# Replacements in an antibody Fv against a Saccharopolyspora AsnC family protein

The target, an AsnC family protein from Saccharopolyspora: MGLQALIGVFAAAGTTREALTALLTEQEEIARAWTTAGSADALALIHARDSDHLEQIILRLQRTKAVVHTRTQILLTELVSRG

The starting Fv, with heavy (HC) and light (LC) chains each numbered sequentially: VH: EVQLVQSGAEVKKPGASVKVSCKASGYTFTIFFIYWVRQAPGQGLEWIGEIYALDSDTNFNEKFKSRATLTVDTSTSTAYLELSSLRSEDTAVYYCARFNSNSYWGQGTLVTVSS VL: DIQMTQSPSSLSASVGDRVTITCKASQNIGLNLAWFQQKPGKAPKGLIYSASSLASGVPSRFSGSGSGTDFTLTISSLQPEDFATYYCQQASRTTVTFGQGTKVEIK

All structures and binding outcomes here were computed, not measured.

## Design 1: HC Tyr35→Ile and HC Ser101→Thr

HC Tyr35 hydrogen-bonded to target Arg63, while HC Ser101 bonded to the backbone of target Glu26 and lay against Arg60. Replacing both was expected to enhance affinity, and the pair was kept.

Ile35 only grazed Arg63. Thr101 preserved serine's contacts and added target Glu28, and HC Asn100 gained a bond to the Glu26 backbone. Threonine's extra methyl may have improved packing, though neither replacement was tested alone.

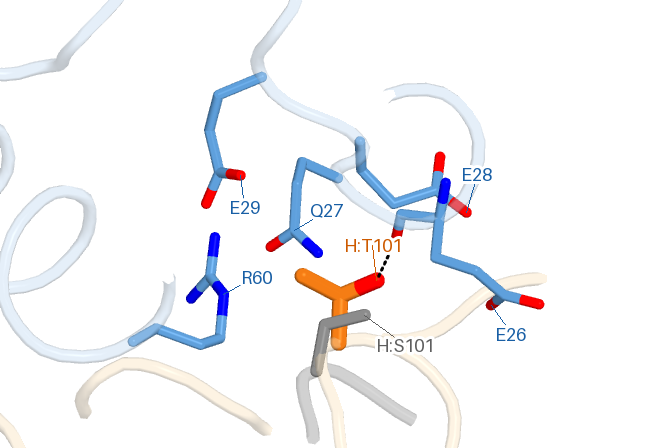
HC Ser101→Thr, with the old side chain gray, the new one orange, and target Glu26, Gln27, Glu28, Glu29 and Arg60 blue. Each close-up shows one of several predicted models, with close polar atoms joined by dashes; the text goes by what most predictions agree on, which may be fewer bonds.

## Design 2: HC Glu50→Asp and LC Ser50→Ile

HC Glu50 formed a salt bridge with target Arg63, and LC Ser50 hydrogen-bonded to target Arg49, Gln56 and Arg60. Predicted affinity fell sharply, so Design 1 remained the best design so far.

No reliable binding pose emerged. The shorter aspartate may have fallen short of Arg63, and isoleucine lacked serine's hydrogen-bonding hydroxyl.

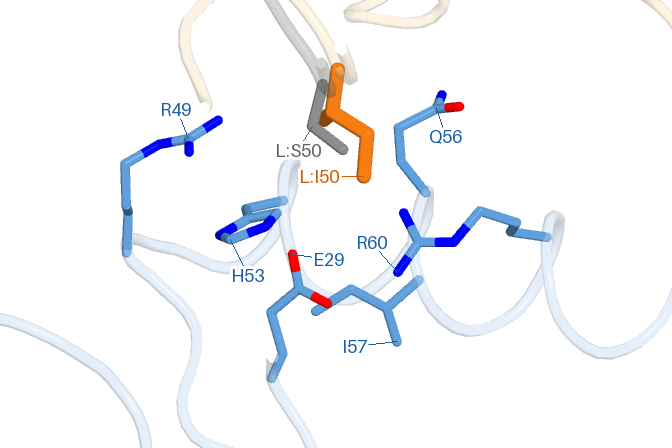
LC Ser50→Ile beside target Arg49, Gln56 and Arg60.

## Design 3: HC Ile35→Leu, HC Asp55→Leu and LC Tyr49→Arg

HC Ile35 brushed target Arg63, HC Asp55 paired with target Lys65, and LC Tyr49 rested on target Glu28. Together, the replacements were expected to reduce affinity greatly and were dropped.

The complex could not be modeled confidently. Losing the Lys65 salt bridge or placing a positive charge near target Arg60 could each have hurt.

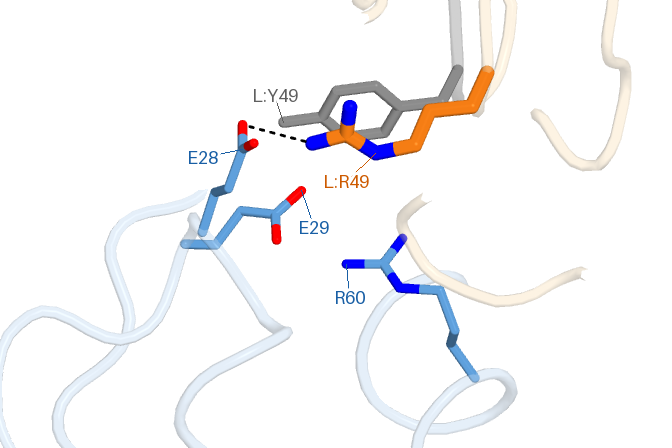
LC Tyr49→Arg near target Glu28, Glu29 and Arg60.

## Design 4: HC Phe33→Tyr, HC Arg98→Lys and LC Arg93→Lys

HC Phe33 skimmed target Arg63, HC Arg98 made a salt bridge with target Glu26, and LC Arg93 hydrogen-bonded to target Gln62. Expected affinity was essentially unchanged, and Design 1 stayed.

Lys98 preserved the salt bridge, while Tyr33 lightly touched target Arg63 and Lys65. Lys93 lost the Gln62 bond and just reached Arg63. Conserving the charges and the aromatic ring probably limited the effect.

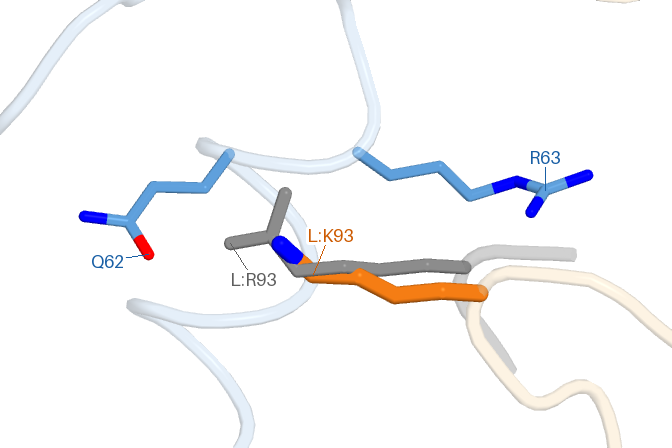
LC Arg93→Lys with target Gln62 and Arg63.

## Design 5: HC Asn100→Ser and LC Arg93→Lys

HC Asn100 hydrogen-bonded to target Gln27 and the Glu26 backbone and leaned on Arg60, while LC Arg93 bonded to target Gln62. This pair was expected to reduce affinity and was discarded.

The pose was uncertain. Since Lys93 had appeared in the neutral Design 4, serine's shorter reach was the likelier cause.

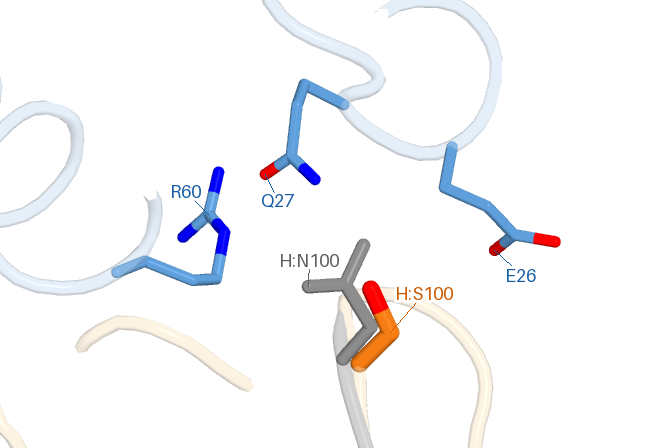
HC Asn100→Ser among target Glu26, Gln27 and Arg60.

## Design 6: LC Ser52→Ala

LC Ser52 hydrogen-bonded to target Arg49. Removing its hydroxyl was expected to enhance affinity, making this the best design so far.

Ala52 packed against Arg49 instead. The hydrogen bond may not have repaid the cost of stripping water from the hydroxyl.

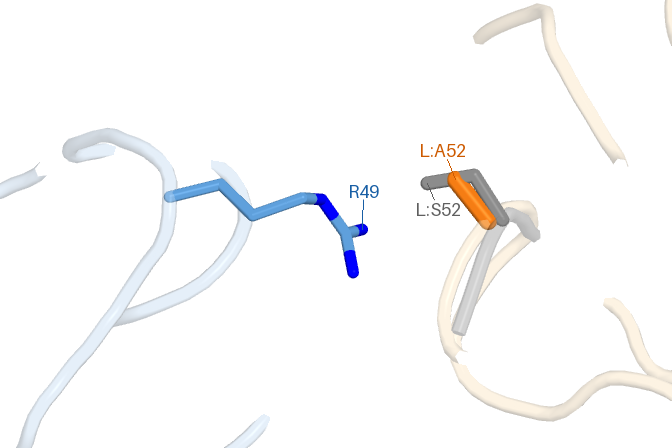
LC Ser52→Ala next to target Arg49.

## Design 7: HC Thr28→Met and LC Asn32→Ser

HC Thr28 had only glancing contact with target Ala22, as did LC Asn32 with target Gln56. Predicted affinity rose, and both replacements were carried forward.

Met28 stretched across Glu18, Ala19 and Ala22 on a target helix, and Ser32 hydrogen-bonded to Gln56. HC Asn100 also picked up contact with target Arg60. Covering the nonpolar alanines and adding a bond could both have helped.

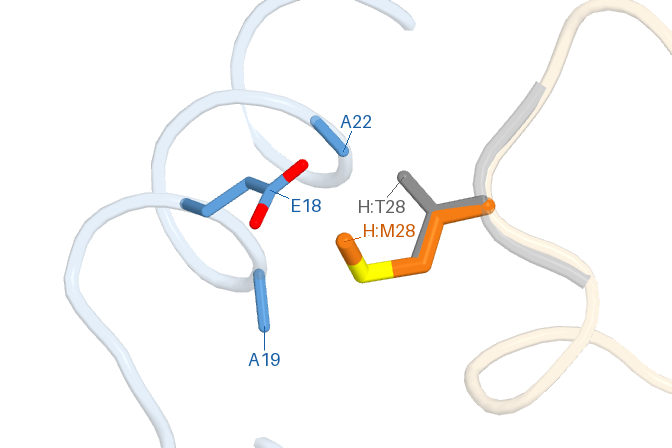
HC Thr28→Met alongside target Glu18, Ala19 and Ala22.

## Design 8: HC Ile35→Tyr and LC Tyr49→Ser

HC Ile35 scarcely reached target Arg63, whereas the framework residue LC Tyr49 lay across target Glu28, Glu29 and Arg60. A large reduction in affinity was expected, so Design 7 stood.

Tyr35 regained its Arg63 bond, but Ser49 made no lasting contact, and HC Thr101 lost Arg60. Removing the LC ring plausibly left a gap, although undoing part of Design 1 may have contributed.

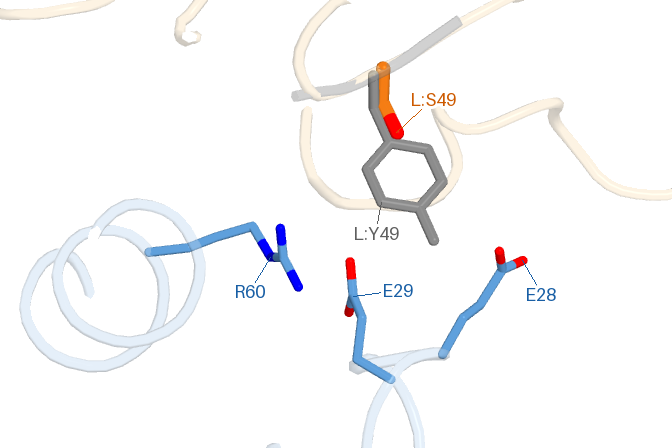
LC Tyr49→Ser with target Glu28, Glu29 and Arg60.

## Design 9: HC Phe33→Trp and HC Asn100→Met

HC Phe33 rested on target Arg63, and HC Asn100 bonded to target Glu26 and Gln27 while touching Arg60. The larger side chains were expected to enhance affinity and joined the best design so far.

Trp33 kept the packing and bonded to the Arg63 backbone, presumably through its indole NH. Met100 gave up asparagine's bonds and lay against Glu26 and Arg60. HC Tyr52 and the HC Ile31 backbone also gained bonds to target Thr64, suggesting a closer overall fit.

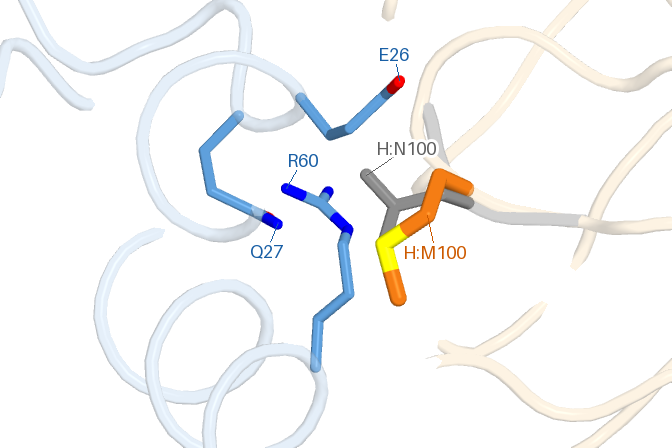
HC Asn100→Met beside target Glu26, Gln27 and Arg60.

## Design 10: HC Tyr27→Asn and LC Ser32→Asp

HC Tyr27 grazed target Glu26, and LC Ser32 hydrogen-bonded to target Gln56. Expected affinity dropped, and neither replacement was kept.

Asn27 met target Ala22, and Asp32 still bonded to Gln56. HC Ile31 reached target Ala66 and HC Thr101 bonded to the target Glu28 backbone, but the bonds to target Thr64 disappeared. That loss, or partly burying aspartate's charge, may have outweighed the gains.

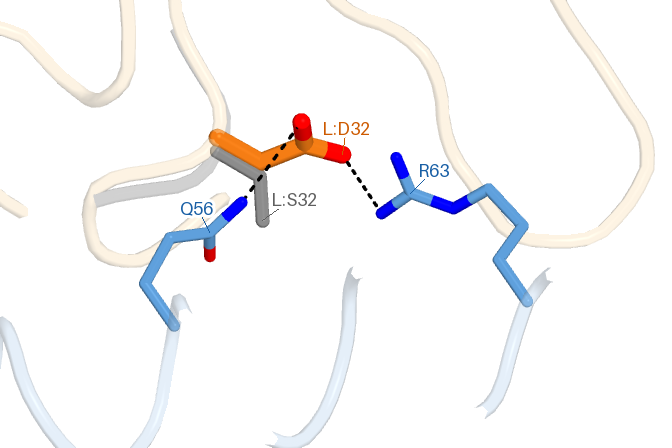
LC Ser32→Asp near target Gln56 and Arg63.

## Design 11: HC Ile34→Met, HC Ala53→Pro and HC Asn102→Lys

HC Ile34 and Ala53 had no consistent target contact, and HC Asn102 hydrogen-bonded to target Glu28. The combination was expected to enhance affinity and became the best design so far.

Met34 and Pro53 stayed off the target and Lys102 only brushed Glu28, so the contacts did not explain the gain. Loop stiffening by proline or longer-range attraction to the target's glutamates were possibilities.

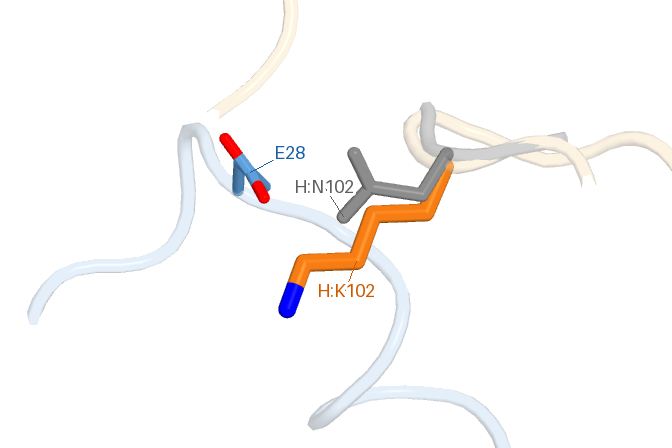
HC Asn102→Lys with target Glu28.

## Design 12: HC Thr101→Ser, LC Ala52→Asp and LC Ala91→Gln

HC Thr101 bonded to the target Glu26 backbone and contacted Gln27, Glu28 and Arg60. LC Ala52 lightly touched target Arg49, and LC Ala91 had no stable partner. The replacements were expected to reduce affinity, leaving Design 11 in place.

Asp52 gained a salt bridge with Arg49 and Gln91 met target Arg63, but Ser101 lost Gln27 and Arg60. Lost packing or the cost of desolvating polar groups may have dominated, consistent with Designs 1 and 6.

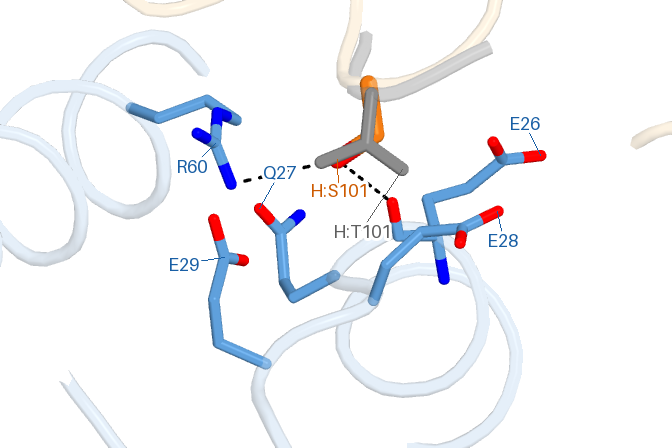
HC Thr101→Ser by target Glu26, Gln27, Glu28 and Arg60.

## Design 13: HC Met28→Leu and HC Met100→Gln

HC Met28 covered target Glu18, Ala19 and Ala22, and HC Met100 contacted target Glu26 and Arg60. Predicted affinity held about steady, so both methionines stayed.

Leu28 covered only the alanines, and HC Phe32 also reached Ala22. Gln100 kept Glu26 and exchanged Arg60 for a bond to target Gln27. Gains and losses apparently balanced.

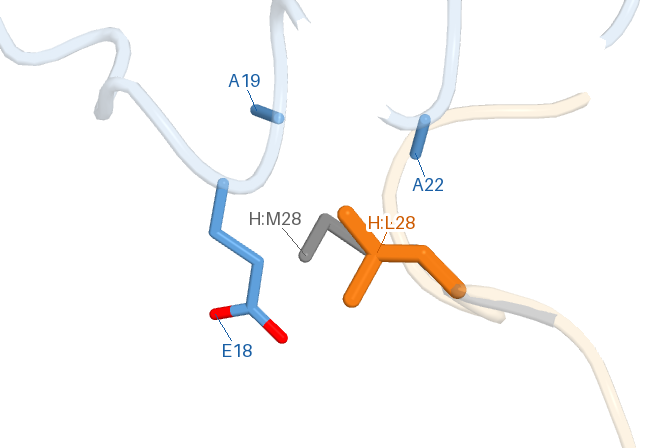
HC Met28→Leu beside target Glu18, Ala19 and Ala22.

## Design 14: HC Phe32→Trp

HC Phe32 sat against target Leu23 and Glu26. Enlarging the ring was expected to reduce affinity, so phenylalanine was retained.

Trp32 touched the same residues, while HC Thr101 lost target Gln27. The extra bulk may have disturbed the neighboring loop without finding new partners.

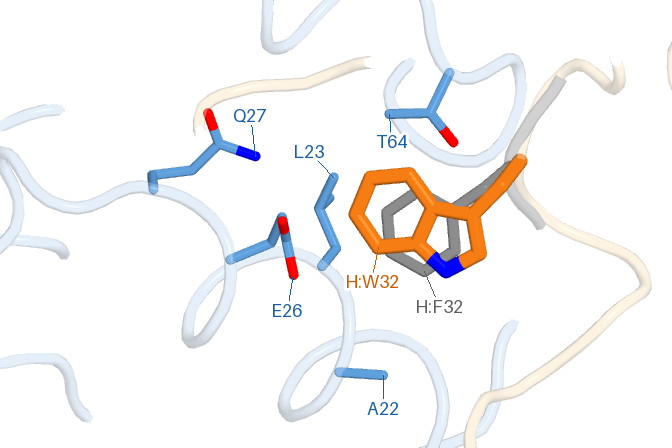
HC Phe32→Trp among target Leu23, Glu26 and Gln27.

## Design 15: HC Ile31→Val and HC Trp33→Ser

HC Ile31 contacted target Ala19 and Leu23, and HC Trp33 lay on target Arg63 and bonded to its backbone. Shrinking both lowered expected affinity, and the pair was dropped.

Val31 kept its partners, but Ser33 lost hold of the target and LC Tyr49 left target Arg60. New backbone bonds from LC Ala91 and Arg93 to Arg63 did not compensate. The missing indole was the likelier cause, though it was not isolated.

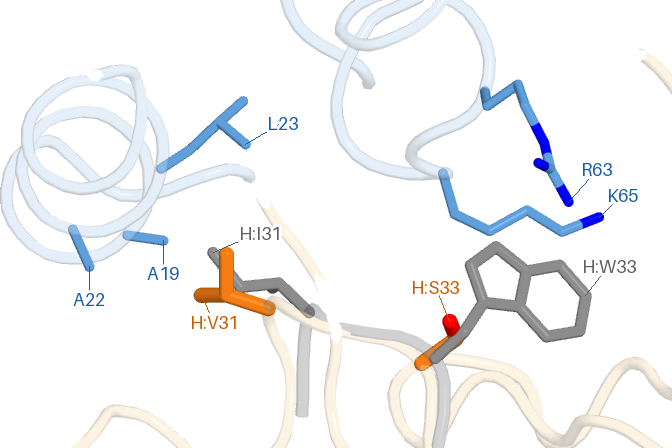
HC Ile31→Val and HC Trp33→Ser with target Ala19, Leu23, Arg63 and Lys65.

## The final design and what the predictions favored

Design 11 was the best overall, with a confidently modeled interface and much higher expected affinity than the start: VH: EVQLVQSGAEVKKPGASVKVSCKASGYMFTIFWMIWVRQAPGQGLEWIGEIYPLDSDTNFNEKFKSRATLTVDTSTSTAYLELSSLRSEDTAVYYCARFMTKSYWGQGTLVTVSS VL: DIQMTQSPSSLSASVGDRVTITCKASQNIGLSLAWFQQKPGKAPKGLIYSAASLASGVPSRFSGSGSGTDFTLTISSLQPEDFATYYCQQASRTTVTFGQGTKVEIK

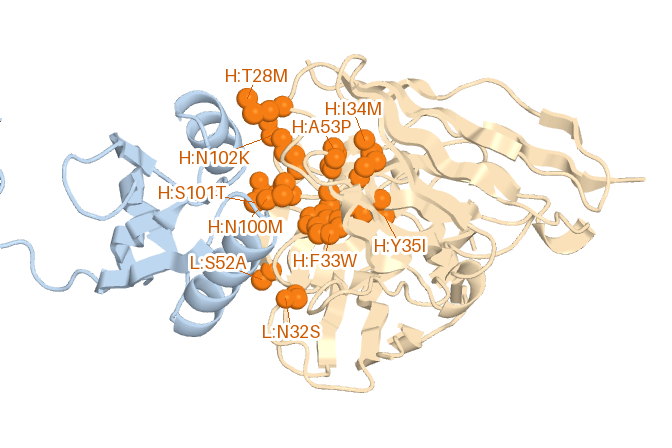
The final complex, with the target pale blue, the binder pale orange and side chains that differ from the start as orange spheres.

The predictions favored nonpolar cover for the target helix around Ala19, Ala22 and Leu23, supplied by HC Met28 (or perhaps leucine), Ile31 and Phe32. Around target Glu26 and Arg60, they favored a positive charge at HC 98, a long side chain at HC 100, threonine at HC 101 and the ring of LC Tyr49.

Target Arg63 and Lys65 were met by acidic HC Glu50, Asp55 and Asp57 and aromatic HC Trp33 and Tyr52. Near target Arg49 and Gln56, LC Leu31 supplied packing, and small residues were favored: serine at LC 32, 50 and 53 and alanine at LC 52.

The predictions argued against enlarging HC Phe32 to tryptophan. With less certainty, because the replacements came in groups, they also disfavored losing LC Tyr49 or Ser50, shrinking HC 33, 100 or 101 to serine, disturbing HC Glu50 or Asp55, and putting aspartate at LC 32 or 52.